# Antibody Fv mutants against a creatinase N-terminal domain-containing protein

Target, from Oribacterium sp. oral taxon 078: MERKRESRLSELSQIVSLLLEKKPETEFLLLSPLRSSYLSGDYGLLVTACDRELYLDLSEEEAFLPVPELREQIEEDLSAFPSGEEREKRRLLGAELYEAELERFFSELCSELGERLLAEGRRVFFGFGIYMERVDPLFSSGELSLS

Starting Fv, numbered sequentially along each chain: VH: DVQLQESGPSLVKPSQTLSLTCSVTGDSIKKFRLSWIRKFPGNRLEYMGYVRGKGITYYNPSLKSRISITRDTSKNQYYLDLNSVTTEDTATYYCANLTRDYWGQGTLVTVSA VL: DIVLTQSPATLSVTPGNSVSLSCRASQSVINQLHWYQQKSHESPRLLIKYASILQSGIPSRFSGSGSGTDFTLSINSVETEDFGMYFCQQSYSLNYTFGGGTKLEIK

A model of the two together, with the target as the first chain:
């Protein structure tokens, strides 16, 4: 993942700029692993632009940020197990570990991007968590908070 | 579950205004993004625009001088008005929320003298 | 505006065979490209979101690939229920656009 840091930062920046243009009133940018994509092998994050009502904001804009290096890491880790049903069960059971790695990796990227946006006069909150379940802060520009 | 249903006239004369209603059940429309899409004869789809949030709209530039998308939150209804229609506006009209893949069943509107 | 060009316009296939449908964008849409199926007398149905994310309830024989400007919808072992129209749609710009469609029909 570290080797691709600049590529993911560039793509994240592109996506965030797109979402903010489409929904200028955005206060929150929420990054969520798509667990259904683990079963299809399309690992990545859904990025959702919303107001203070978070996932209750039904006028949200969203985009998907692929993280193909995560696929490579997961498949390598799972290669130590028998193929078939057992491997797929382990893929799902291990999801929290991979999501924690994503959270750590993107925390740094979101901090860097958040500081850039703040320097341009744009205030946002970046959060990470499972869609509709929880949101952990990655970056906050001042008085924006989860509540 | 959310359900969408288009309603309105099936025949409109050239130069008149085409007016359609989308009725939404199962959710509040205050923050709902509602889009209008039409399918021409020959299966070409065209995105017409949306209304979202507190009445913020976006209109397809090709329709911008003729289109209006509005809402009435007390009735959970959304409206499409298309002015100065021609026979080229004959199409099946859908209301939808594209992010959530909610679609109405569509209503055919024929523009004919 | 972003033009999406689908090819072929019509694809005739014997059930059991596999097919690929192409969608080409006039500029990069990153991965903001989606695939819909529309059967006769039905509303469109989302199959694939963000180029490759299979939607819930869609058979696993459907898959999508591509990024930027070139995208492919693949159907492995076409079934009779798969015949109909297929459209790509981009959400990169506010002015969403659809491709011209590919008609999948029985050979």
């Amino acid at each position: 993942m570290e080797r691709k840091r600049e590529s993911r930062l560039s793509e994240l920046s592109q996506i965030v700029s797109l979402l903010l243009e489409k929904k200028p009133e955005t206060e929150f940018l929420l990054l969520s692993p798509l667990r259904s994509s683990y079963l299809s092998g399309d690992y990545g994050l859904l990025v959702t632009a919303c107001d203070r009502e978070l996932y209750l904001d039904l006028s949200e804009e969203e985009a998907f940020l692929p993280v193909p290096e995560l696929r490579e890491q997961i498949e390598e880790d799972l290669s130590a197990f028998p193929s078939g049903e057992e491997r797929e069960k382990r893929r799902l059971l291990g999801a929290e570990l991979y999501e924690a790695e994503l959270e750590r990796f993107f925390s740094e990227l979101c901090s860097e991007l958040g500081e850039r946006l703040l320097a341009e006069g744009r205030r946002v909150f970046f959060g990470f968590g499972i869609y509709m379940e929880r949101v952990d802060p990655l970056f906050s520009s001042g008085e924006l908070s989860l509540s | 579950d959310v359900q969408l249903q288009e309603s309105g006239p099936s025949l409109v004369k050239p130069s008149q205004t085409l007016s359609l209603t989308c009725s939404v059940t199962g959710d509040s429309i205050k923050k709902f993004r509602l889009s209008w899409i039409r399918k021409f004869p020959g299966n070409r789809l065209e995105y017409m625009g949306y209304v979202r949030g507190k009445g913020i709209t976006y209109y397809n530039p090709s329709l911008k001088s003729r289109i209006s998308i509005t809402r009435d939150t007390s009735k959970n209804q959304y409206y499409l008005d298309l002015n100065s229609v021609t026979t080229e506006d004959t199409a099946t009209y859908y209301c939808a929320n594209l992010t959530r893949d909610y679609w109405g069943q569509g209503t055919l509107v024929t523009v004919s003298a | 505006d972003i033009v999406l060009t689908q090819s072929p316009a019509t694809l005739s296939v014997t059930p059991g065979n596999s097919v690929s449908l192409s969608c080409r964008a006039s500029q990069s849409v990153i991965n903001q490209l989606h695939w819909y199926q529309q059967k006769s007398h039905e509303s469109p149905r989302l199959l694939i979101k963000y180029a490759s994310i299979l939607q819930s309830g869609i058979p696993s024989r459907f898959s999508g690939s591509g990024s930027g400007t070139d995208f492919t919808l693949s159907i492995n072992s076409v079934e009779t229920e798969d015949f109909g129209m297929y459209f790509c749609q981009q959400s990169y710009s506010l002015n969403y656009t659809f491709g011209g469609g590919t008609k999948l029909e029985i050979k």

All structures and binding changes described here were computed, not observed experimentally.

## Heavy and light loops around target Ser59 and Phe64

The first mutant was heavy G53S/light N31H/light L94R. Heavy Gly53 had grazed target Ser59, light Asn31 had hydrogen-bonded to the target Phe64 backbone, and light Leu94 had rested against target Lys22. Predicted engagement improved, and this mutant became the running best. Heavy Ser53 hydrogen-bonded to Ser59, light His31 bonded to target Glu11 and packed against target Pro66, and light Arg94 stayed against Lys22. The added polar contacts probably helped, although no single mutation could be credited.

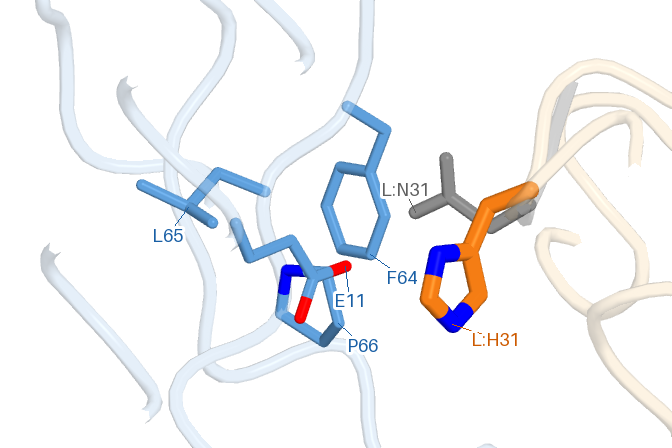
Light N31H near target Glu11, Phe64 and Pro66, with the old side chain gray, the new one orange and target residues blue. Throughout, dashed lines are the polar contacts of just the one model drawn; the discussion ignores those that don't recur across predictions.

Heavy K54Y/light I30L/light Q32V replaced a lysine with no stable contact, an isoleucine brushing target Gln14 and Ile15, and a glutamine bonded to the target backbone at Glu62 and Phe64. With these mutations, the binder was predicted to hold the target far less firmly. No reliable pose emerged. Valine cannot make glutamine's side-chain hydrogen bonds, which may explain part of the loss.

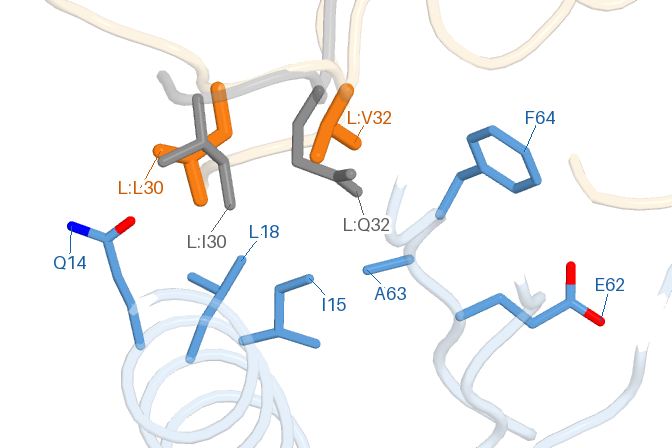
Light Q32V and I30L near target Gln14, Ile15, Glu62 and Phe64.

Heavy K31R altered a lysine salt-bridged to target Glu53. The predicted verdict for binding was essentially no change, and the running best stood. Arginine lay against Glu53 without the bridge and made a backbone hydrogen bond with target Ser59, apparently an even exchange.

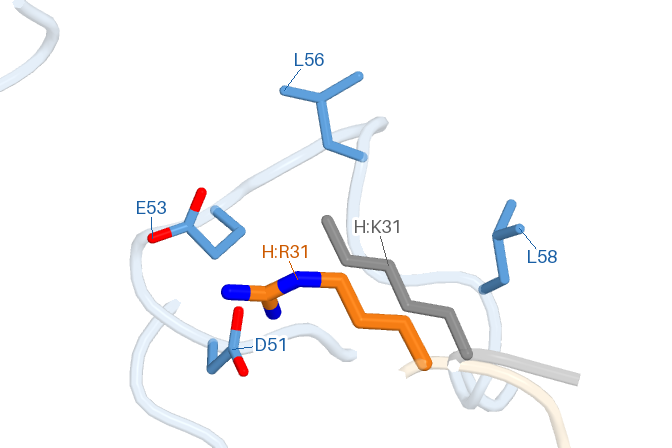
Heavy K31R near target Asp51, Glu53 and Leu58.

In light K49H/I53Y/S91W, the outgoing lysine had skimmed target Glu62, the isoleucine had covered target Leu34, Asp42 and Phe64, and the serine had bonded through its backbone to target Lys22. The modelled complex appeared about as stable as the running best, which was retained. Light Tyr53 added hydrogen bonds to the target backbone, light Trp91 kept the Lys22 bond, and light His49 made no lasting contact. Light Gln32 lost its bond to Glu62, so gains and losses may have cancelled.

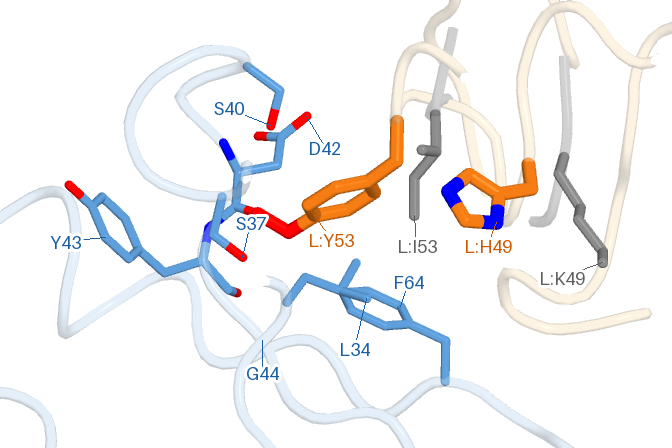
Light I53Y and K49H near target Leu34, Ser37, Asp42 and Phe64.

## The CDR3 loops and the target's acidic strand

Heavy R100L removed an arginine salt-bridged to target Glu60. Predicted engagement fell relative to the running best. Leucine found no steady partner, and light Gln32 and Tyr50 lost their hydrogen bonds to target Glu62. Giving up a positive charge beside this run of glutamates was the likely cost.

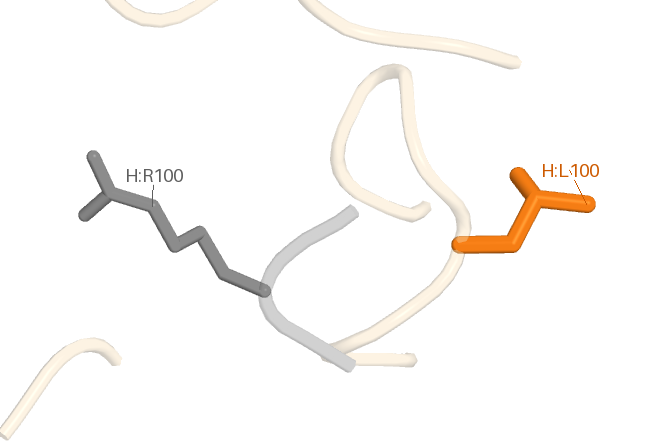
Heavy R100L, with the old binder laid onto the new pose and no target residue close enough to draw.

Light Y96V shortened a tyrosine in only marginal contact with target Lys22. The binder was predicted to hold the target about as firmly, and the mutation was not kept. Valine made no stable contact, suggesting that the ring had contributed little.

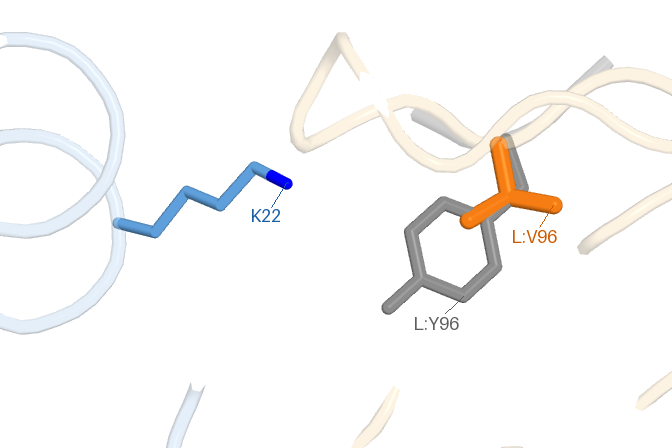
Light Y96V near target Lys22.

Heavy K31R/light Y50V changed the lysine paired with target Glu53 and a tyrosine that lay across target Leu46, Ala63 and Phe64 while hydrogen-bonding to Glu62. The computed verdict was severe impairment. Heavy Arg31 kept the salt bridge, but light Val50 reached only Phe64, and light Gln32 lost its bond to that residue's backbone. Because K31R alone had been neutral, the damage probably came from losing the broad aromatic ring and its hydroxyl.

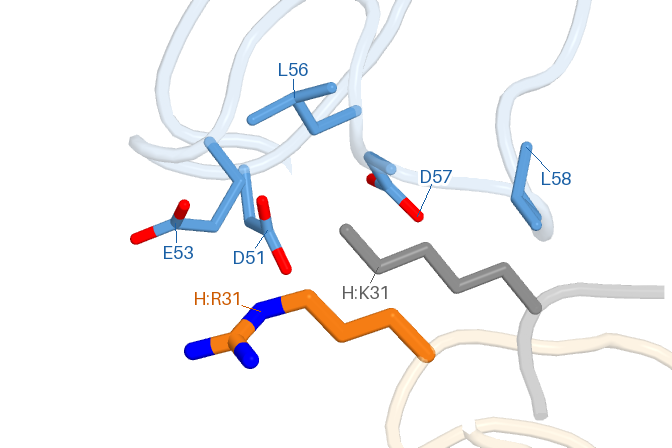
Heavy K31R near target Asp51, Glu53, Asp57 and Leu58.

Heavy Y50R/light H31M/light Y50D replaced a heavy-chain tyrosine lightly touching target Lys22 and Glu61, the histidine contacting target Glu11 and Pro66, and the light-chain tyrosine over target Phe64. The modelled complex appeared far less stable than the running best and had no dependable pose. Aspartate would put a negative charge against hydrophobic residues and near target Glu62, a plausible cause that this mutant did not isolate.

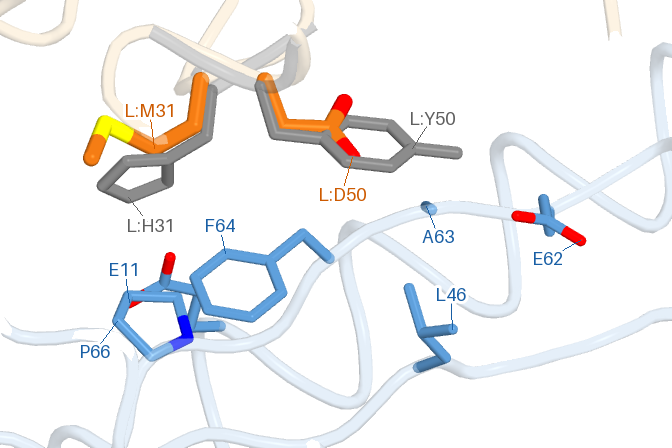
Light Y50D and H31M, laid onto the earlier design's pose, near target Glu11, Leu46, Glu62, Phe64 and Pro66.

Heavy R52I/heavy R100Y/light I53V removed the arginines bridged to target Glu25 and Glu60, respectively, and trimmed the isoleucine on target Leu34, Asp42 and Phe64. Predicted engagement dropped sharply. The model could not place the binder with confidence, so any explanation was tentative, but the loss of positive charge facing an acidic surface seemed likeliest.

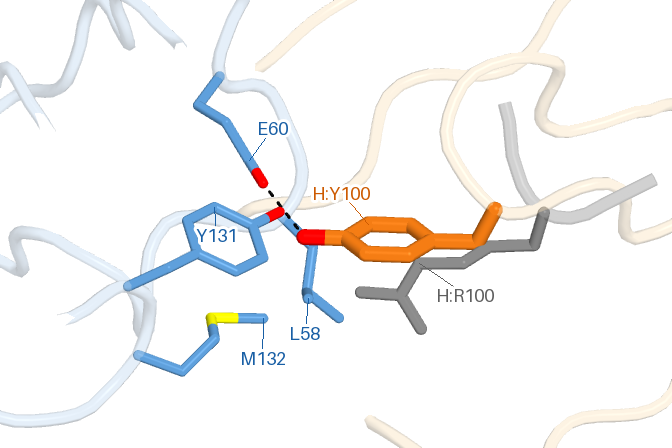
Heavy R100Y near target Leu58, Glu60, Tyr131 and Met132.

Heavy R100K exchanged the arginine paired with target Glu60 for another basic residue. The binder was expected to hold the target about as firmly, so arginine stayed. Lysine lacked the salt bridge and only grazed target Leu58 and Tyr131. Set beside the leucine mutant, this suggested that positive charge mattered more here than the particular bridge.

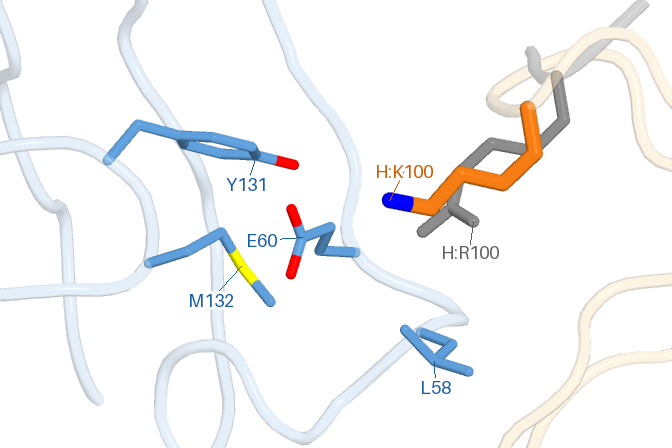
Heavy R100K near target Leu58, Glu60, Tyr131 and Met132.

## The CDR1 loops and light CDR3

Light H31N/Y92L/R94D restored the original asparagine in place of the histidine at target Glu11 and Pro66, and replaced the tyrosine on target Leu18 and the arginine on target Lys22. The predicted verdict was a large impairment, with no trustworthy pose. Aspartate near target Glu21 may have been repelled, although the mutations could not be assessed separately.

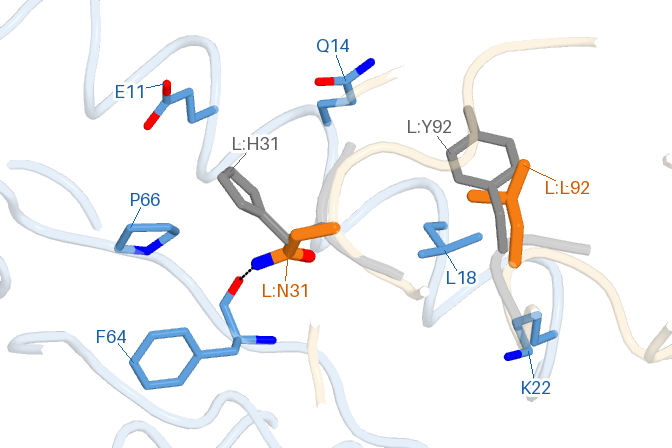
Light H31N and Y92L near target Glu11, Leu18, Lys22 and Pro66.

Heavy F32H changed a phenylalanine with no persistent target contact. Carrying it, the modelled complex appeared more stable, and this mutant became the running best. Histidine packed against target Leu58, heavy Lys31 gained a backbone hydrogen bond with Leu58, and heavy Ser53 gained a bond to target Asp57. The smaller, polar ring may have let these loops settle closer. That apparently outweighed losing the bridge from heavy Arg100 to target Glu60 and the bonds from light Gln32 and Tyr50 to target Glu62.

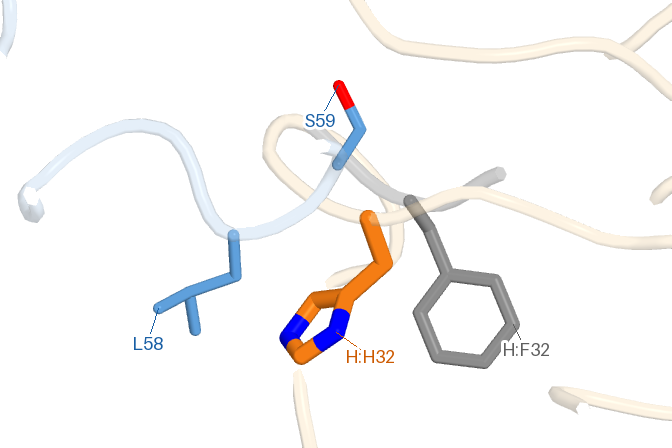
Heavy F32H near target Leu58 and Ser59.

Light Y92H/S93G altered the tyrosine on target Leu18 and a serine at the edge of target Lys22. Predicted engagement improved, and both mutations entered the running best. Histidine kept the Leu18 contact, and both new residues hydrogen-bonded to Lys22 through their backbones. Light Ile30 also gained packing against target Glu11 and Pro66, and light His31 against target Phe64. Glycine's flexibility or the smaller ring may have allowed the loop to turn its backbone toward the lysine.

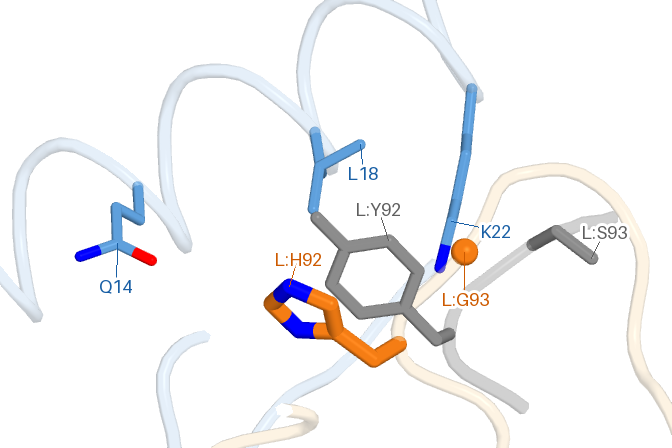
Light Y92H and S93G near target Gln14, Leu18 and Lys22.

## The CDR2 loops and the charged rim

Heavy K31R/R52E changed the lysine bridged to target Glu53 and an arginine that paired with target Glu25 while lying near target Lys23. The binder was predicted to hold the target less firmly than the running best did. Heavy Arg31 preserved the lysine's contacts, whereas heavy Glu52 faced the like charge of Glu25. With K31R previously neutral, the reversal probably did the harm, implying that attraction to Glu25 outweighed repulsion from Lys23.

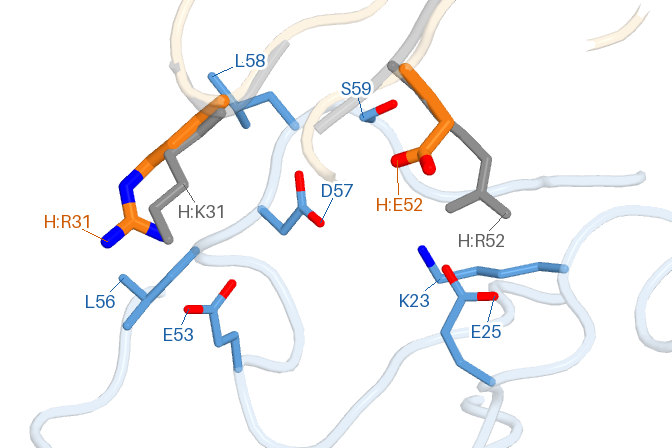
Heavy K31R and R52E near target Lys23, Glu25, Glu53 and Ser59.

Light I53V trimmed an isoleucine that by then rested on target Leu34 and Ser37. The computed verdict was little change, and isoleucine was retained. Valine kept only the Ser37 contact. Together with the earlier tyrosine mutant, this suggested a position tolerant of different sizes.

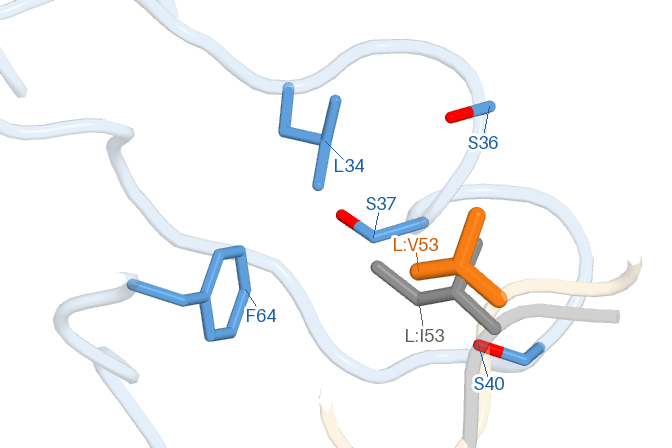
Light I53V near target Leu34, Ser37 and Phe64.

Light R94H replaced an arginine that now formed a salt bridge with target Glu21. The modelled complex appeared less stable than the running best. Histidine lay against target Lys22 instead, and light Ile30 lost its packing against target Ile15 and Pro66. Shorter and mostly uncharged, histidine probably could not stand in for arginine opposite the glutamate.

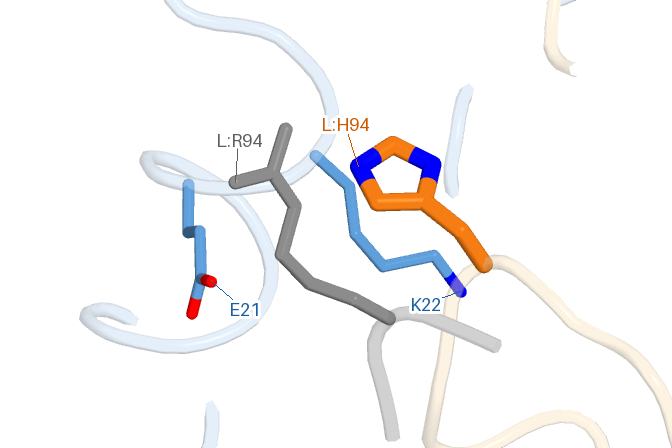
Light R94H near target Glu21 and Lys22.

## What the target wants from a binder

The overall best design carried heavy F32H/G53S and light N31H/Y92H/S93G/L94R. Its predicted binding was far better than that of the starting Fv, and its interface was modelled with confidence.

Final Fv: VH: DVQLQESGPSLVKPSQTLSLTCSVTGDSIKKHRLSWIRKFPGNRLEYMGYVRSKGITYYNPSLKSRISITRDTSKNQYYLDLNSVTTEDTATYYCANLTRDYWGQGTLVTVSA VL: DIVLTQSPATLSVTPGNSVSLSCRASQSVIHQLHWYQQKSHESPRLLIKYASILQSGIPSRFSGSGSGTDFTLSINSVETEDFGMYFCQQSHGRNYTFGGGTKLEIK

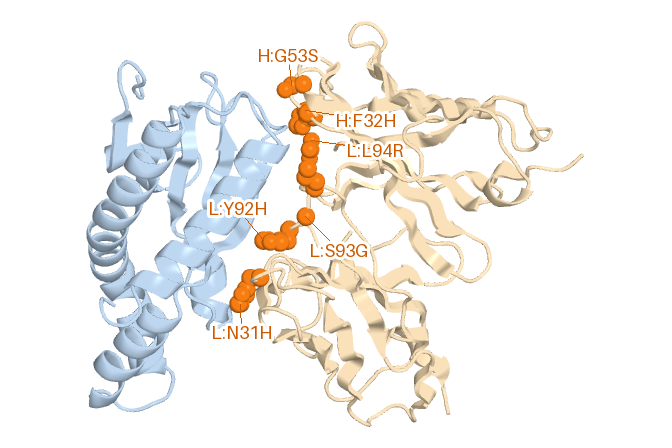
The final complex, with the target pale blue, the binder pale orange and side chains that differ from the start as orange spheres.

The predictions favored basic side chains facing the target's acidic residues. Heavy Lys31, Arg33, Arg52 and Lys54 paired with target Glu53, Glu61, Glu25 and Asp51, respectively, and light Arg94 with target Glu21. Either lysine or arginine served at heavy positions 31 and 100.

They also favored an aromatic residue at light position 50, covering target Leu46, Ala63 and Phe64, with light Gln32 bonding to the Phe64 backbone and light Ile30 and His31 packing against target Pro66. Compact polar residues, heavy His32 and Ser53, suited the target loop from Asp57 to Ser59. Light His92 and Gly93 offered backbone hydrogen bonds to target Lys22.

Extra bulk at light position 53 brought no evident predicted gain, and the ring at light position 96 appeared dispensable. The changes to avoid, according to the predictions, were shrinking light Tyr50 and removing or reversing the positive charge at heavy position 52, heavy position 100 or light position 94.